# A nanobody against a DNA-packaging protein from Anaerococcus

Target sequence: MKNAEKIDSLTTLVKQREGILNSVQDEYIKAIVEGVIKELEKQHGISVNLDDMDIFMLIVDMASFRYSNRDSIEGFPKHLEYRLRNFYINKSNDIEGE

Starting nanobody: QVQLQESGGGLVQAGGSLRVSCAASGRTSSIEATAWFRQAPGKEREFLAAMTLYELFVYGDSVRGRFTISRDYAKNSVDLQLDGLRPEDTAVYYCAAYVPLGRRSSYGTEKYWGQGTQVTVSS

Modelled complex:
């Protein structure tokens, strides 16, 4: 499966998790997904392999969070920095107890 | 909690086919994705394919075109059809379930494993 198709799959899964039934926000959500991938690579030094299902689901988690917090009045949200740090620390999900 | 049980493994000749099944029990409505992996002796566990609750399919590059993931609604299982088998496909095949910690999984996703089913391909 090509990376473009996997980005579309990620976008669709975010929409479904958030209960979005139409395509009005597709380009916006896709941009969030692509932004998450870029931040994982640039800010966390994680080589993103979209055939790695653990990374695939991490991207969905992060993108869904960013979508849910899209109405923040701050510039770059500090909450996202916390979540990214937590995801980076917790990418081995065997450690997390809740 | 989610419990997974694989079945359908066995011994098959090269070029043959098998179907492995992943049956889930417990809080199965919480499963967002089911995936198949395999692990050959002395190797790391390798991703093969996944199917999400939402009609999305993801395939690993090494098995593209030979393996097909599907849901069997009569058995309530996620199956992996293994075609064109080669001796190097010999491995324990595992299923895993991805379960969000909350409604939107903002705080993470848990992964549950089955016990595995052995597939052995003779030359």
């Amino acid at each position: 499966m090509k990376n473009a198709e996997k980005i579309d799959s990620l976008t669709t899964l975010v929409k479904q998790r958030e209960g979005i039934l139409n395509s009005v926000q597709d380009e916006y959500i896709k941009a969030i997904v692509e932004g998450v991938i870029k931040e994982l690579e640039k800010q966390h030094g994680i080589s993103v392999n979209l055939d790695d299902m653990d990374i695939f689901m991490l991207i969905v988690d992060m993108a869904s969070f960013r979508y849910s917090n899209r109405d923040s009045i701050e510039g770059f949200p500090k909450h996202l920095e916390y979540r990214l740090r937590n995801f980076y620390i917790n990418k081995s999900n065997d450690i997390e107890g809740e | 909690q989610v419990q997974l049980q694989e079945s359908g493994g066995g011994l098959v000749q090269a070029g043959g086919s098998l179907r492995v099944s992943c049956a889930a029990s417990g809080r199965t409505s919480s499963i967002e994705a089911t995936a198949w992996f395999r692990q050959a002796p002395g190797k790391e566990r390798e991703f093969l394919a996944a199917m999400t609750l939402y009609e999305l399919f993801v395939y690993g590059d090494s098995v593209r075109g030979r393996f097909t993931i599907s849901r069997d609604y009569a058995k309530n299982s996620v199956d992996l059809q293994l075609d064109g088998l080669r001796p190097e496909d010999t491995a324990v095949y595992y299923c895993a379930a991805y379960v969000p910690l909350g409604r939107r999984s903002s705080y993470g996703t848990e992964k549950y494993w089955g016990q595995g089913t052995q597939v052995t391909v003779s030359s």

The site on this Anaerococcus DNA-packaging protein was mostly helical. One stretch of the target, from E5 to G19, offered L13 among polar and charged residues such as K6, Q16 and R17. Another, from D51 to D61, set the hydrophobic M53, F56 and M57 among aspartates, and H79 and R83 contributed from further along the chain. Residues are numbered sequentially along each chain, without an antibody numbering scheme.

All structures and outcomes here were computed, and none was tested experimentally. Each mutant was built on the best design so far, the incumbent, and compared with it. The first incumbent was the starting nanobody, which could not be placed on the target with confidence.

## S106D

S106D, in the binder's CDR3 loop, made predicted binding no different. The aspartate only grazed target H79, so its new negative charge had no evident partner. With no reliable starting pose, there were no serine contacts to compare. The swap was set aside.

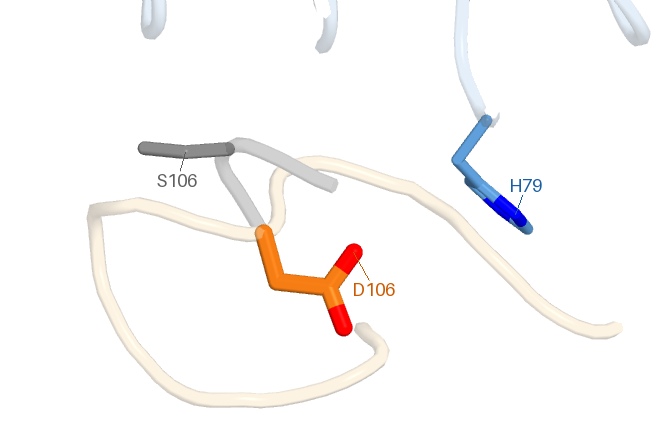
S106D near target H79, with the old binder laid onto the new pose, the old side chain in gray, the new one in orange and target residues in blue. Only one of the repeated predictions is pictured each time, with dashes for its possible hydrogen bonds; the discussion ignores those that don't recur across predictions.

## S105G

For S105G, one position earlier in CDR3, the prediction was that binding went up. The mutant had a defined pose, although the glycine itself merely brushed target R17. Glycine allows backbone angles that serine disfavors, so it may have helped the loop present its other residues. This mutant became the incumbent.

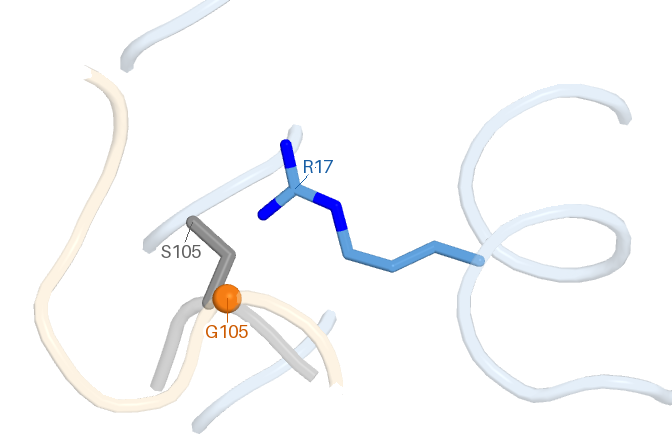
S105G near target R17, with the old binder laid onto the new pose.

## T109K

Modeling T109K in CDR3 suggested severely impaired binding. The threonine had hydrogen-bonded to target R17 and D61, and its backbone also bonded to that aspartate. With lysine, no dependable pose remained.

A positive charge near an aspartate might seem attractive, but lysine is long and would also have brought its charge toward target R17. The position probably needed a short side chain with a well-placed hydroxyl. T109 stayed.

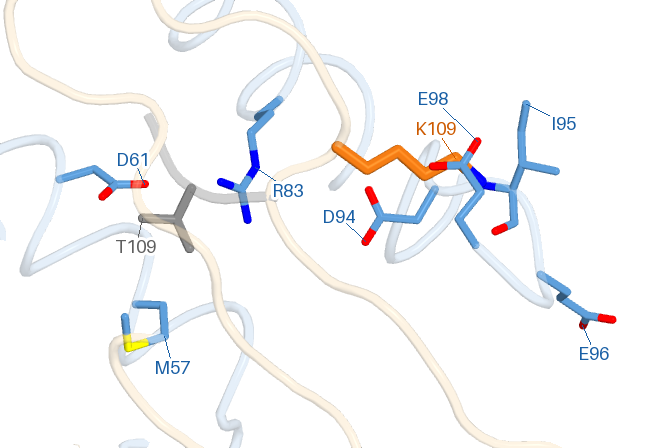
T109K laid onto the earlier design's pose, with target residues including M57, D61 and R83.

## P100L

P100L, also in CDR3, made predicted binding stronger. Both proline and leucine lay against target R17, whose side chain has a nonpolar stem beneath its charged tip. Leucine may have covered that stem better, or relieved the constraint that proline places on a backbone.

The surrounding changes were mixed. Binder T109 gave up its hydrogen bond to target R17 and settled against target D61, while binder R64 came close to the similarly charged target K6. The contacts alone did not establish the source of the gain. L100 was carried forward.

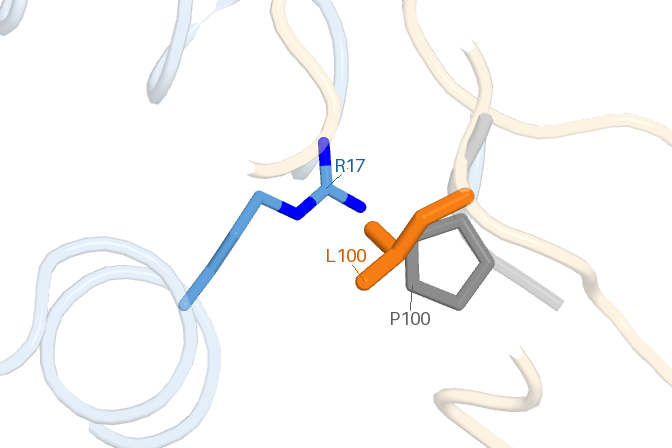
P100L beside target R17.

## E32Q

The call for E32Q, in CDR1, was that predicted binding fell steeply. The glutamate had rested against target L13 and R17 and formed a salt bridge with the arginine. The glutamine mutant could not be positioned reliably.

Glutamine has almost the same size and shape as glutamate but no charge, so the result pointed to the salt bridge as an anchor of the interface. The incumbent kept E32.

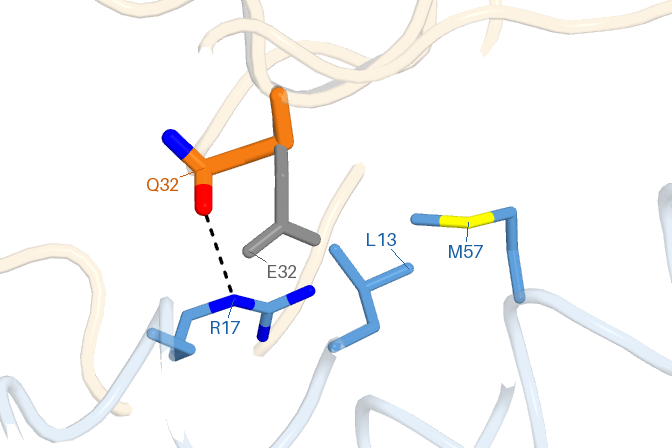
E32Q with target L13, R17 and M57.

## S106G

S106G appeared in the model to impair binding. This CDR3 serine had made only glancing contact with target F65 and P77, and glycine kept no consistent contact at all. So small a loss hardly explained the result. Since aspartate had been tolerated here, the cost may have come from glycine's flexibility, especially directly after G105. The serine was retained.

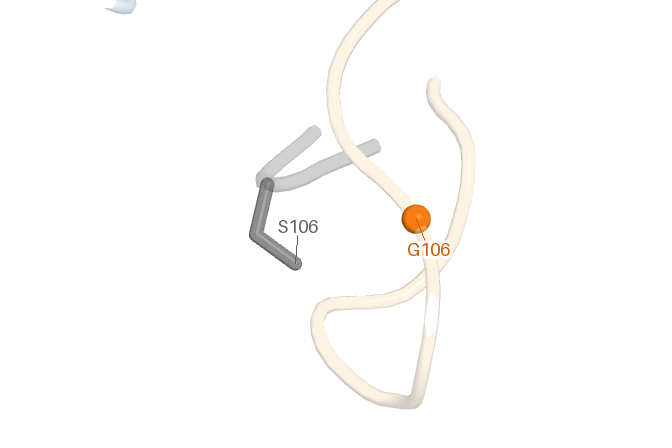
S106G, with the old binder laid onto the new pose and no target residue close enough to be drawn.

## L56F

L56F, in CDR2, made predicted binding much weaker. The leucine had nestled against target S9, T12 and L13, which lie together on one face of a helix. With phenylalanine, the model found no convincing pose. Both side chains are hydrophobic, so shape was the likely problem: a broad, rigid ring may not fit where a branched aliphatic group does. The swap was rejected.

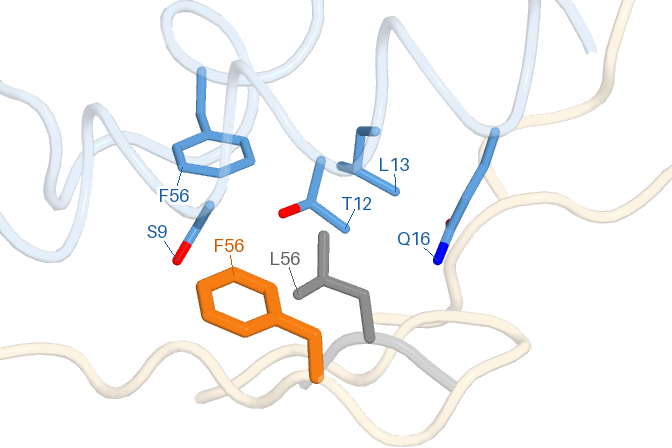
Binder swap L56F with target S9, T12, L13, Q16 and F56.

## G108L

With G108L in CDR3, computed binding was sharply down. The glycine had sat lightly against target R17, D61 and R83, whereas the leucine leaned on target H79. Binder Y107 gained contact with target F65, and T109 recovered its hydrogen bond to target R17.

However, binder E32 no longer packed against target R17, and T109 lost both its packing on target D61 and its backbone hydrogen bond to R83. The added bulk seems to have displaced the loop at a cost the new contacts could not repay. G108 stayed.

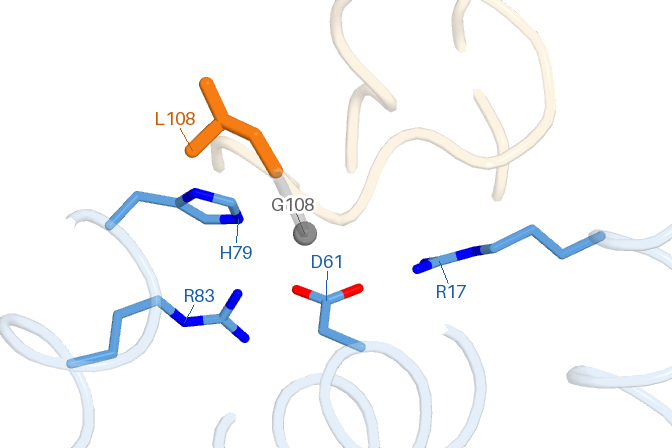
G108L among target R17, D61, H79 and R83.

## V58I

The modeled effect of V58I, in CDR2, was enhanced binding. Valine had packed against target K6 and F56. Isoleucine preserved those contacts and also reached target M53. It keeps valine's branching next to the backbone while adding a carbon, which plausibly filled spare room on this hydrophobic patch. The mutant became the incumbent.

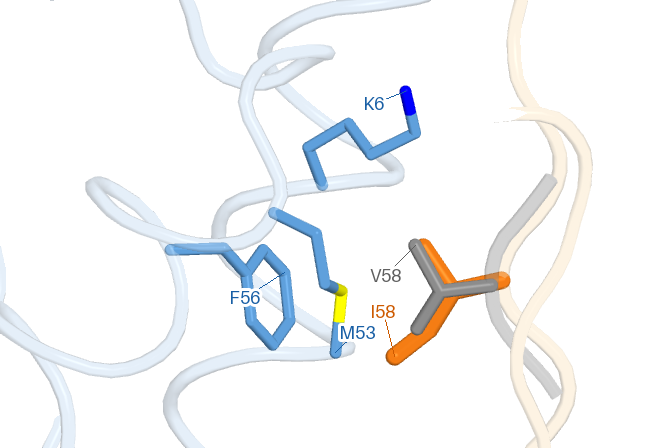
V58I with target K6, M53 and F56.

## Y107L

Y107L, in CDR3, left predicted binding about the same. The tyrosine had lain against target H79, and the leucine lay against target P77 instead. One modest contact apparently substituted for another, and the incumbent kept its tyrosine.

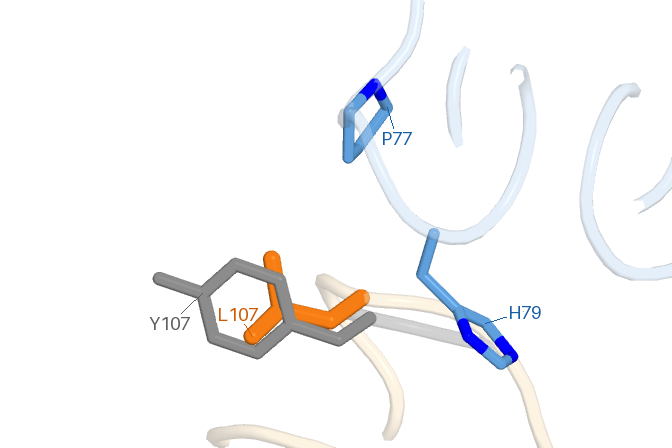
Y107L with target P77 and H79.

## A33L and K111R

For A33L in CDR1 together with K111R in CDR3, predicted binding was up. Alanine had scarcely reached target M57, while leucine packed against both M53 and M57, whose flexible, nonpolar side chains suit an aliphatic partner. Binder A50 lost its contact with target M53. At binder position 111, arginine maintained the salt bridge that lysine had made with target D54.

Fuller coverage of the methionines was a plausible benefit, but arginine can also pair with a carboxylate in a different geometry. Neither swap was tried alone, so the credit could not be divided. Both were carried forward.

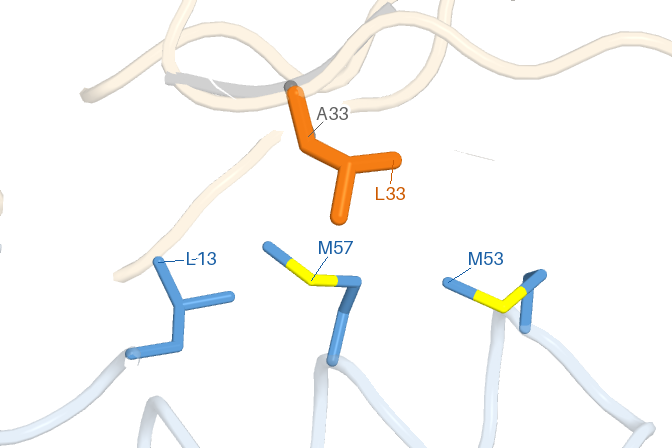
A33L with target L13, M53 and M57.

## Y107L again

Modeled on the updated incumbent, Y107L appeared to leave binding unaffected. Here the tyrosine had both packed against target H79 and hydrogen-bonded to it through the backbone, while leucine only skimmed it. Those interactions seemed to contribute little overall. The swap was not adopted.

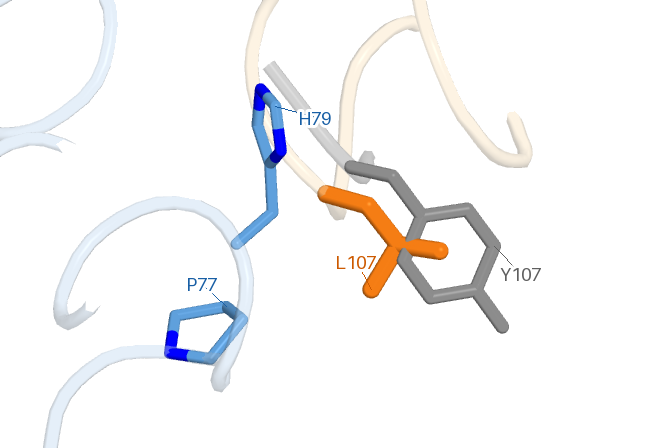
Y107L on the updated incumbent, with target P77 and H79.

## S106D and Y107L

S106D combined with Y107L made no appreciable difference to predicted binding. Binder position 106 traded a faint contact with target H79 for a faint one with P77. The leucine again gave up the tyrosine's packing and backbone hydrogen bond with target H79, while binder E32 gained packing against target R17. Two swaps that had been neutral separately were neutral together, and the incumbent stood.

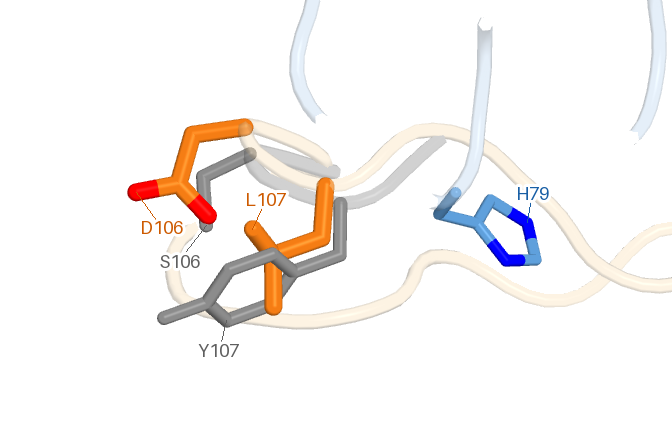
S106D and Y107L near target H79.

## Y107E

For Y107E, the computed call was flat. Glutamate kept only a marginal contact with target H79, in place of the tyrosine's packing and backbone hydrogen bond. Aromatic, aliphatic and acidic residues had now fared alike at this CDR3 position, suggesting a tolerant edge of the interface. Y107 remained.

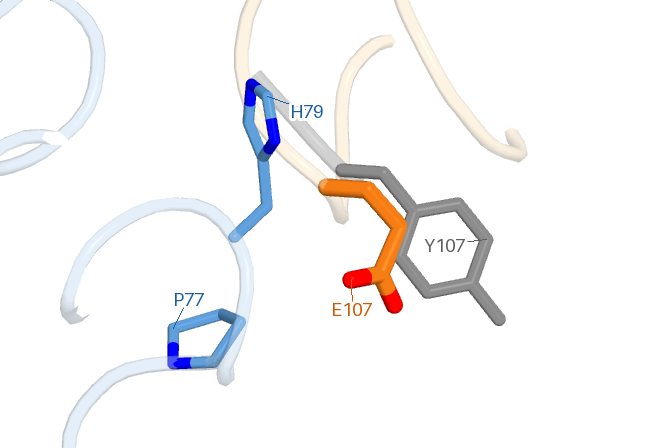
Y107E with target P77 and H79.

## L56H

When L56H was modeled in CDR2, it appeared to impair binding. Histidine still lay against target S9 and T12 and added a hydrogen bond to S9, but it lost the leucine's contact with target L13. Binder I58 gained packing on target S9, whereas E32 drew away from target L13 and binder L33 from target M57.

The new hydrogen bond apparently did not compensate for the lost nonpolar contacts. Together with L56F, this suggested that rings, whether polar or hydrophobic, fitted here less well than leucine, which was kept.

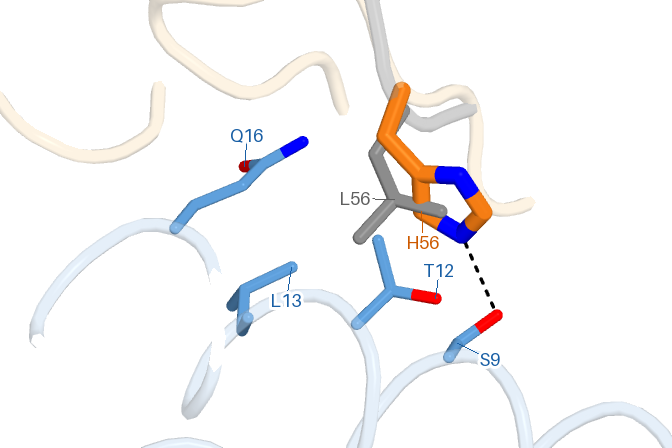
L56H with target S9, T12, L13 and Q16.

## T52S

T52S, in CDR2, left predicted binding essentially unchanged. Serine preserved the threonine's hydrogen bond to target Q16 but, lacking the methyl group, no longer packed against target L13. Binder E32 gained packing on target R17, and binder L33 lost it on target M53. The methyl thus seemed dispensable, though the value of the shared hydroxyl went untested. The swap was not taken up.

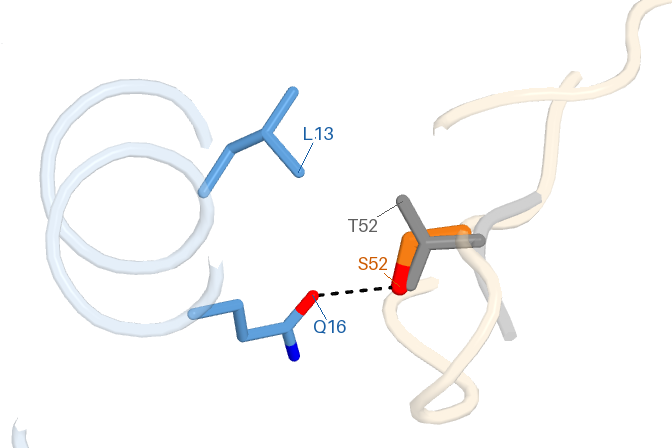
T52S with target L13 and Q16.

## The resulting design

The best design overall carried S105G, P100L, V58I, A33L and K111R. It was predicted to bind far better than the starting nanobody, and its interface was modeled with confidence.

Final nanobody: QVQLQESGGGLVQAGGSLRVSCAASGRTSSIELTAWFRQAPGKEREFLAAMTLYELFIYGDSVRGRFTISRDYAKNSVDLQLDGLRPEDTAVYYCAAYVLLGRRGSYGTERYWGQGTQVTVSS

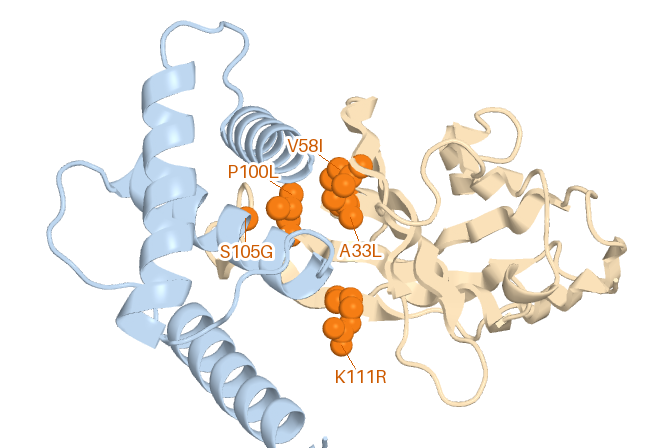
The whole final complex, with the target in pale blue, the binder in pale orange and the side chains that differ from the start as orange spheres.

## What the target wanted from a binder

The predictions favored close aliphatic packing on the target's helices. Binder L56 fitted target S9, T12 and L13, I58 reached target M53 and F56, and L100 lay on target R17. Binder L33, introduced together with R111, covered target M53 and M57. Binder F37, F47 and Y98 also packed on target M53, although they were never varied.

Among polar positions, the models most clearly favored an acidic residue at binder 32, opposite target R17, and threonine at 109, bonded to target D61 and, through its backbone, R83. Either basic residue at binder 111 paired with target D54, and either small hydroxyl residue at 52 bonded to target Q16. Salt bridges from binder D61 to target K6 and from binder R64 to target E5 were present but untested.

In CDR3, the predictions favored glycine at 105 and 108 but not at 106, while 107 accepted varied chemistry. They argued against removing the charge at binder 32, placing a ring at 56, adding bulk at 108 or putting lysine at 109.